# Minibinder variants against a Xanthomonadales general stress protein

Target, general stress protein from Xanthomonadales: MATQQEIAGKLWDALQQDRFVMLGLDGADAAVQPQPMTLLMDGNHSPFWFFTSSETDLARAVSTEQRAIATFTKKGLDLFASMRGTLVVDNDQAVMDRLWSPMVEAWFEGRNDPRITLLRLDVSEAQVWLNEGQLLAGVKLMLGIKPTDQDGQDRDTVDLD

Starting minibinder: SEIVKIFRKKWKKARDTFDGIIKGIDDDDSLSNKEKRAAKLAAYVEHLEVYKVIWDAMDEALQ

Modelled complex:
């Protein structure tokens, strides 16, 4: 039977391999529709990072911190996730330097492109569904939560076979 | 590098194509808001697949 730590590890490993999420703002009438984004990890933990252009509606909307949701479907359909947290522009130069790569460079007009914008997603909770053989069940992960959160305390147990 | 320049063009083309599709949906006054949301969802799904193809091709080229 998988623990929360094992399931979180599976989610992080899957994001390292498949990286692509639909990222949007959390709300019924959010002005910014969910859009595909490449999730980058600085370490194997939250917060997560996204390079984008300062000219996008998303970047403009999260110049102040906003509630956000990122949904993930792993290729092969053996893992699904919904991640909730806060999203904000954070142009941390050290993080930019660590995450810069030829992949990222191809999205811009080089390293000095003034439109380069780094978004930080601090994930506070995730719901993970695993399809390992015969059962698909959701597990709620509480990430970075203060000890007195008490809001969701509940988590589903995943039958991993 | 030349790989970066080639893929910069591919990424830009994919983004421009997707943005045009979304704008076309938004501008289509024959669609209800519900129909627009459904069409955009389909477009997002297709765009994600294009993104993955370009990413994988670039990753292979950078080997």
């Amino acid at each position: 039977m998988a623990t929360q730590q094992e399931i979180a590890g599976k989610l992080w490993d899957a994001l390292q391999q498949d990286r692509f999420v639909m990222l949007g703002l959390d709300g019924a009438d959010a002005a910014v529709q969910p859009q595909p984004m490449t999730l980058l990890m600085d370490g194997n933990h939250s917060p997560f990072w996204f390079f984008t252009s300062s000219e996008t509606d998303l970047a403009r909307a999260v110049s102040t911190e906003q509630r956000a949701i990122a949904t993930f479907t792993k290729k092969g359909l053996d893992l699904f996730a919904s991640m909730r947290g806060t999203l904000v522009v954070d142009n941390d130069q050290a993080v930019m330097d660590r995450l810069w790569s030829p992949m990222v460079e191809a999205w811009f007009e080089g390293r000095n492109d003034p439109r380069i914008t780094l978004l930080r997603l601090d994930v506070s909770e995730a719901q993970v569904w695993l399809n390992e053989g015969q059962l698909l069940a959701g597990v709620k992960l509480m990430l970075g939560i203060k000890p007195t959160d008490q809001d969701g305390q509940d988590r589903d147990t995943v039958d991993l076979d | 590098s030349e790989i970066v320049k080639i893929f910069r063009k591919k990424w830009k083309k994919a983004r421009d194509t997707f943005d045009g599709i979304i704008k076309g949906i938004d501008d289509d006054d024959s669609l209800s808001n519900k129909e627009k949301r459904a069409a955009k969802l389909a477009a997002y799904v297709e765009h994600l697949e294009v993104y993955k193809v370009i990413w994988d091709a670039m990753d292979e080229a950078l080997q």

All structures and outcomes described here were predicted by computation, and none was confirmed by experiment.

## The binder's terminal helical segments

Asp59→Glu/Leu62→Lys was predicted to be detrimental to binding relative to the starting design. Near the end of binder helix 2, these mutations lengthened an acidic side chain and replaced a hydrophobic one with a charge. Neither design could be placed reliably on the target, so contacts offered no explanation.

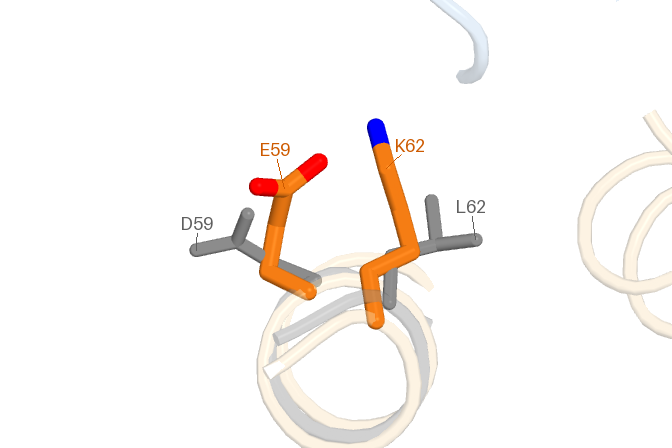
Asp59→Glu/Leu62→Lys, with the old binder laid onto the new pose, old side chains in gray and new ones in orange; target residues, blue in close-ups, are too distant to be drawn. Dashes in these pictures mark polar contacts in a single prediction; only those that persist from model to model count as bonds in the text.

Following Arg8→Tyr/Trp55→Ile, predicted affinity fell below that of the starting design. Binder helix 1 lost a positive charge and helix 2 a broad aromatic surface. With both poses uncertain, the loss could not be traced to either change.

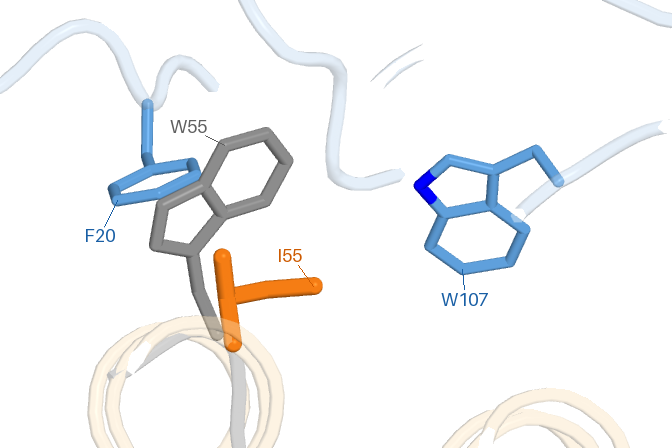
Trp55→Ile near target Phe20 and Trp107, with the old binder laid onto the new pose.

After Val4→Tyr/Trp11→Ile, computed affinity was reduced relative to the start. This design added an aromatic ring at one point on binder helix 1 and removed another two turns along. No dependable binding geometry emerged to explain the result.

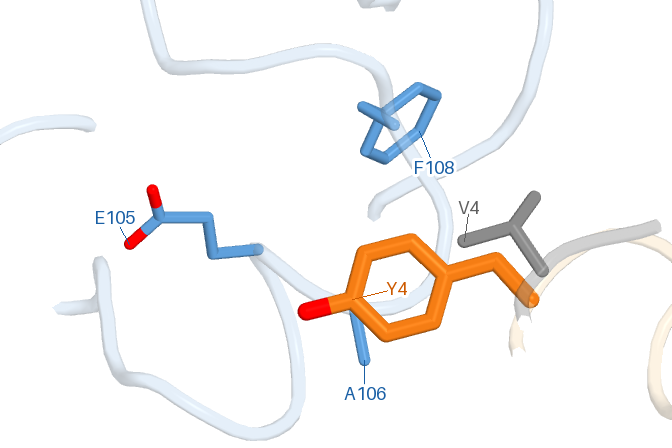
Val4→Tyr near target Glu105, Ala106 and Phe108, with the old binder laid onto the new pose.

The Leu62→Val variant was modelled as a worse binder than the starting design, which was retained. Valine is hydrophobic but shorter than leucine and less suited to helices. Either property may have mattered, although the poses were too uncertain to tell.

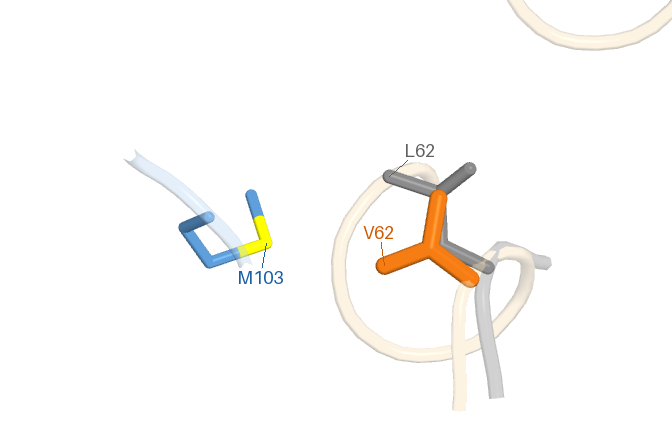
Leu62→Val near target Met103, with the old binder laid onto the new pose.

## Helix 2 and the target strands around Phe20 and Pro36

Tyr44→Arg was predicted to benefit binding relative to the starting design. Whereas the tyrosine design had no reliable placement, binder Arg44 lay in light contact with target Met22 and the stretch from Gln33 to Pro36. A flexible, hydrogen-bonding side chain may suit this partly polar edge better than a rigid ring, though such glancing contacts explained little. The mutation was carried forward.

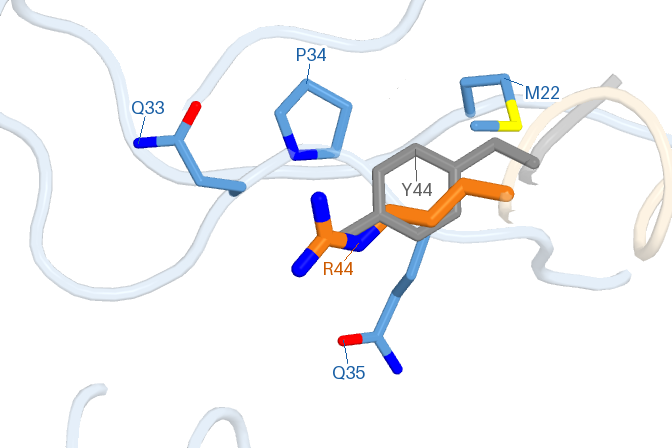
Tyr44→Arg with target Met22, Gln33, Pro34 and Gln35.

Following Lys52→Ala, expected affinity decreased compared with the best design so far. Binder Lys52 had rested against target Phe20, and the alanine variant could not be positioned with confidence. The methylene groups of lysine can cover an aromatic ring, a contact that alanine was probably too short to supply.

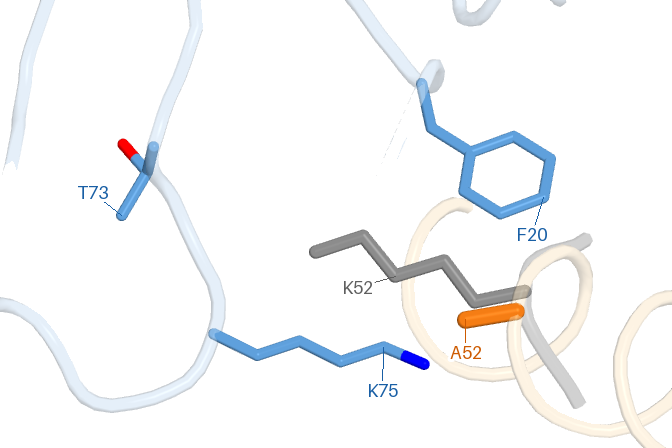
Lys52→Ala with target Phe20, Thr73 and Lys75.

After Tyr51→Leu, predicted affinity was greatly reduced from that of the best design so far. Binder Tyr51 had nestled against target Phe20, Pro36, Met37 and Thr38 and formed a hydrogen bond to the threonine. With leucine the pose became uncertain, suggesting that hydrophobicity alone was insufficient at this site.

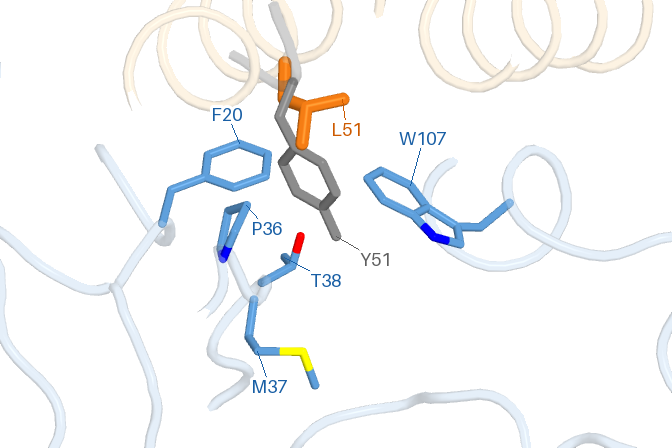
Tyr51→Leu with target Phe20, Pro36, Met37, Thr38 and Trp107.

The Leu48→Met/Asp59→Glu variant was computed to bind better than the best design so far. Binder Leu48 had contacted target Met22 and Pro36, and methionine kept both while reaching Phe20 and Val21. Binder Glu59 preserved the aspartate's contact with target Met103 and added a salt bridge to target Arg19. Greater reach plausibly helped at either site, but their contributions were not separated. Both mutations were kept alongside Arg44.

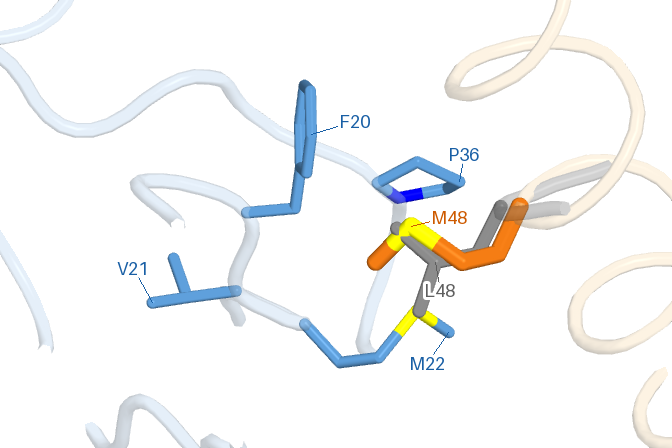
Leu48→Met with target Phe20, Val21, Met22 and Pro36.

Arg44→Lys/Lys52→Met was predicted to be strongly detrimental relative to this new best design. Binder Arg44 had lain against target Gln33 and hydrogen-bonded to the backbone of Pro34, while binder Lys52 had covered target Phe20. The variant had no trustworthy pose. Losing either the guanidinium group at position 44 or the charge at position 52 could have been responsible.

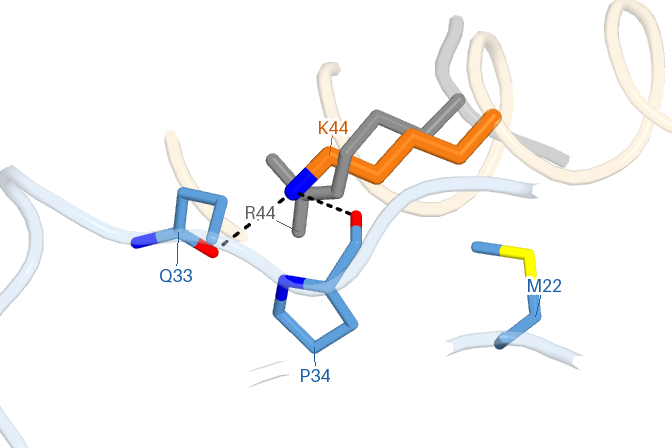
Arg44→Lys with target Met22, Gln33 and Pro34.

## Between the target strands and the helix bearing Ala106

Following Tyr51→Phe/Met58→Tyr, modelled affinity dropped far below that of the best design so far. Binder Tyr51 had hydrogen-bonded to the backbone and side chain of target Thr38, and binder Met58 had fitted against target Pro102, Met103 and Ala106. The variant's placement was unresolved. A missing hydroxyl at one site and a bulky ring at the other were both possible causes.

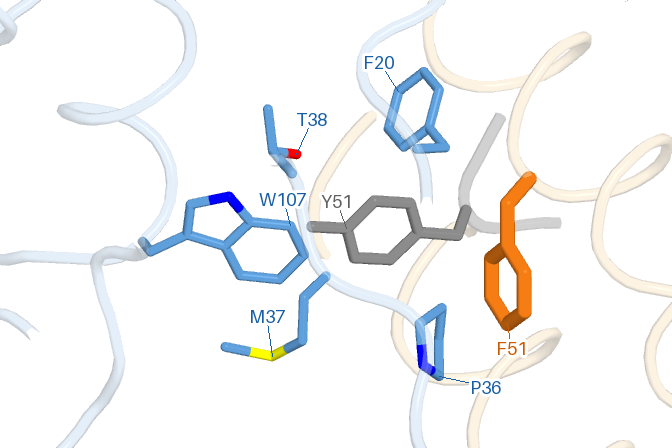
Tyr51→Phe with target Phe20, Pro36, Met37, Thr38 and Trp107.

After Phe7→His/Lys52→Gln, expected affinity was much lower than for the best design so far. Binder Phe7 had only grazed target Ala106, whereas binder Lys52 had leaned on target Phe20, and no reliable contacts could be assigned to their replacements. The shorter, neutral glutamine may have fitted poorly, or the more polar histidine may have disturbed the binder's own packing.

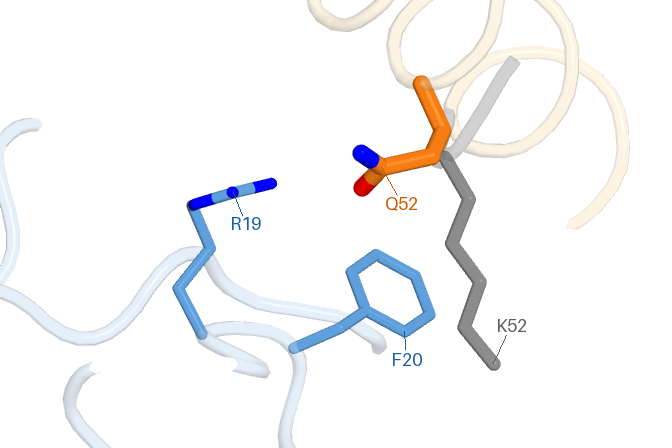
Lys52→Gln with target Arg19 and Phe20.

The Arg15→Met/Lys52→Val variant was predicted to be a far worse binder than the best design so far. Binder Met15 settled against target Trp107, which arginine had only brushed, and Val52 retained the lysine's contact with target Phe20. These local contacts did not explain the decline. Elsewhere, binder Tyr51 gained contact with target Trp107, but binder Arg44, Met48 and Trp55 parted from target Gln33, Val21 and Trp107, respectively. The pair may therefore have shifted the wider interface unfavorably.

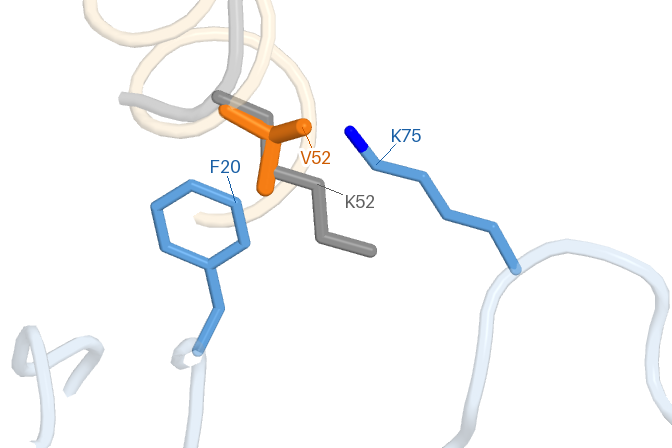
Lys52→Val with target Phe20 and Lys75.

Tyr51→Phe alone was computed to be highly detrimental relative to the best design so far. Phenylalanine kept the ring but lacked the hydroxyl that had bonded to target Thr38, and the binder no longer adopted a well-defined pose. This pointed to an anchoring role for the hydroxyl. It also showed that the earlier double mutant could have suffered a large loss without Met58→Tyr.

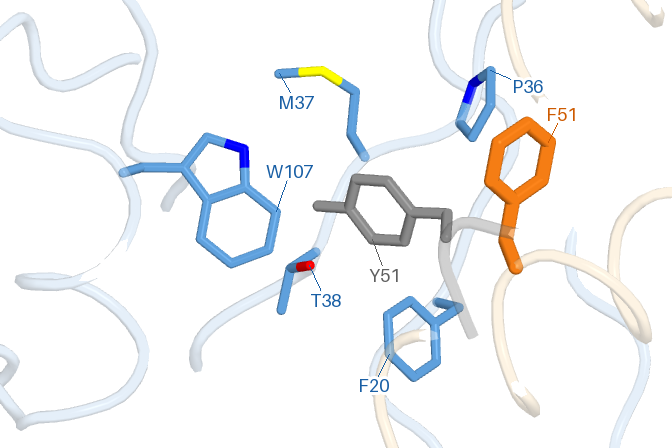
Tyr51→Phe as a single mutation, with target Phe20, Pro36, Met37, Thr38 and Trp107.

## The flanks at target Pro36 and Pro102

Following His47→Gln, predicted affinity increased greatly over the best design so far. Both side chains lay against target Pro36, so the direct contact did not account for the gain. Elsewhere, binder Arg15, Arg37 and Leu41 gained packing against target Trp107, Gln33 and Pro34, respectively. Binder Arg44 gave up its contact with target Gln33 and its hydrogen bond to Pro34, and binder Met48 left target Val21. The more flexible glutamine may have let the helices seat more favorably, and it was carried forward.

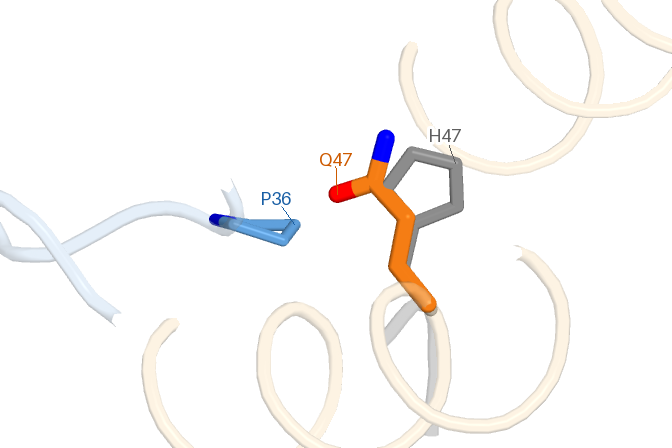
His47→Gln with target Pro36.

After Val4→Arg, computed affinity was sharply reduced relative to the Gln47 design. Binder Val4 had sat against Pro102, Glu105 and Ala106 on the target helix, whereas the arginine variant could not be placed reliably. Despite the nearby glutamate, this site probably lacked room for a long, charged side chain.

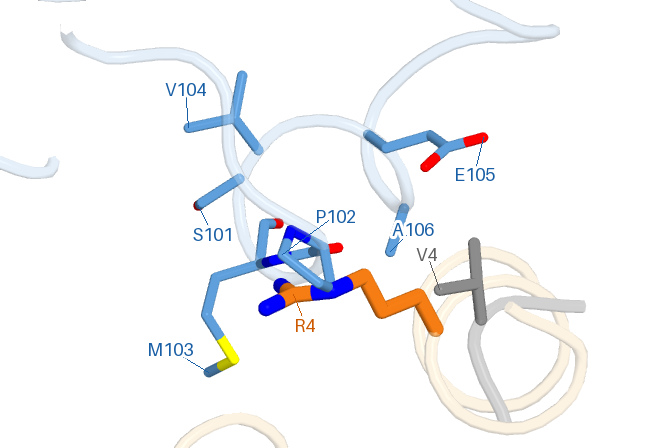
Val4→Arg with target Ser101 through Ala106, the variant laid onto the earlier design's pose.

The Arg44→Val/Met58→Trp variant was modelled as a much worse binder than the best design so far. Binder Arg44 had extended along target Gln35 and Pro36, and binder Met58 had contacted target Pro102, Met103 and Ala106. The new pose was uncertain. Valine may have been too short or tryptophan too bulky, but neither mutation was examined alone.

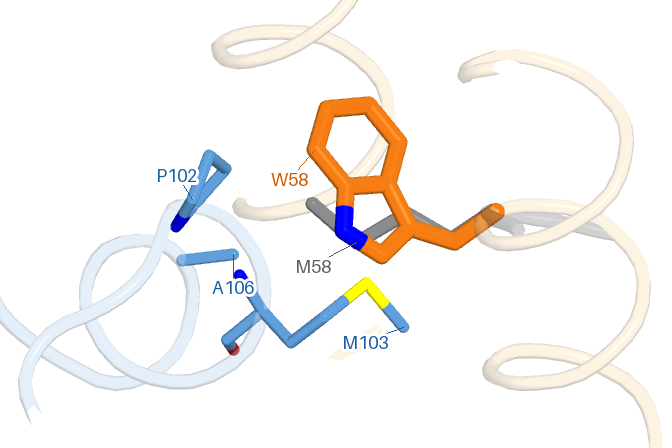
Met58→Trp with target Pro102, Met103 and Ala106, the variant laid onto the earlier design's pose.

## The interface as a whole

The best design overall carried Tyr44→Arg/His47→Gln/Leu48→Met/Asp59→Glu. It was predicted to bind far better than the start, with a confidently modelled interface.

Its sequence: SEIVKIFRKKWKKARDTFDGIIKGIDDDDSLSNKEKRAAKLAARVEQMEVYKVIWDAMEEALQ

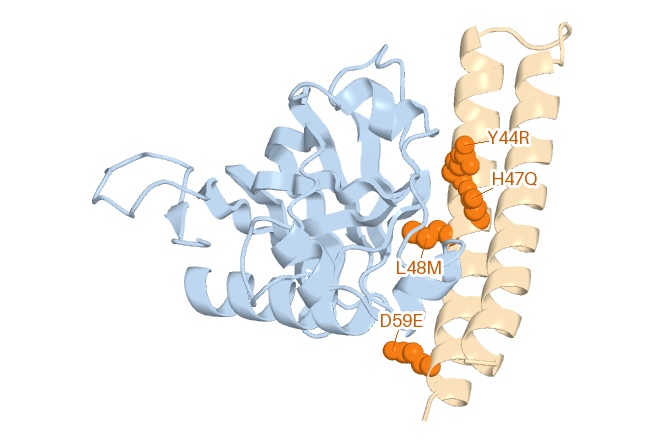
The final complex, with the target in pale blue, the binder in pale orange and side chains that differ from the start as orange spheres.

The predictions favored a binder whose second helix covered target Phe20 and Pro36. This patch was best served by tyrosine at binder position 51, lysine at 52 and glutamine at 47, with arginine at 44 along the polar edge. Tyr51 contacted target Phe20, Pro36 and Trp107 in the final model but lacked its earlier hydrogen bonds, so the reason for favoring its hydroxyl remained tentative. Flexible, nonpolar Met48 and acidic Glu59 were favored as a pair. Binder Glu59 and Asp56 formed salt bridges with target Arg19 and Lys75, respectively, although Asp56 was never varied.

Against the target helix spanning Pro102 to Trp107, the favored binder presented compact Val4, aliphatic Met58 and Leu62, aromatic Trp11 and Trp55, and Arg15. Binder Arg8 hydrogen-bonded to the backbone of target Glu105 and Phe108. Of these binder positions, only 4 and 62 were varied individually, leaving the other preferences less certain.

The predictions argued most strongly against leucine or phenylalanine at binder position 51 and arginine at 4, and also against shortening Lys52 or Leu62. Aromatic residues at 58 and lysine or valine at 44 were disfavored as well, but only on the evidence of paired mutations.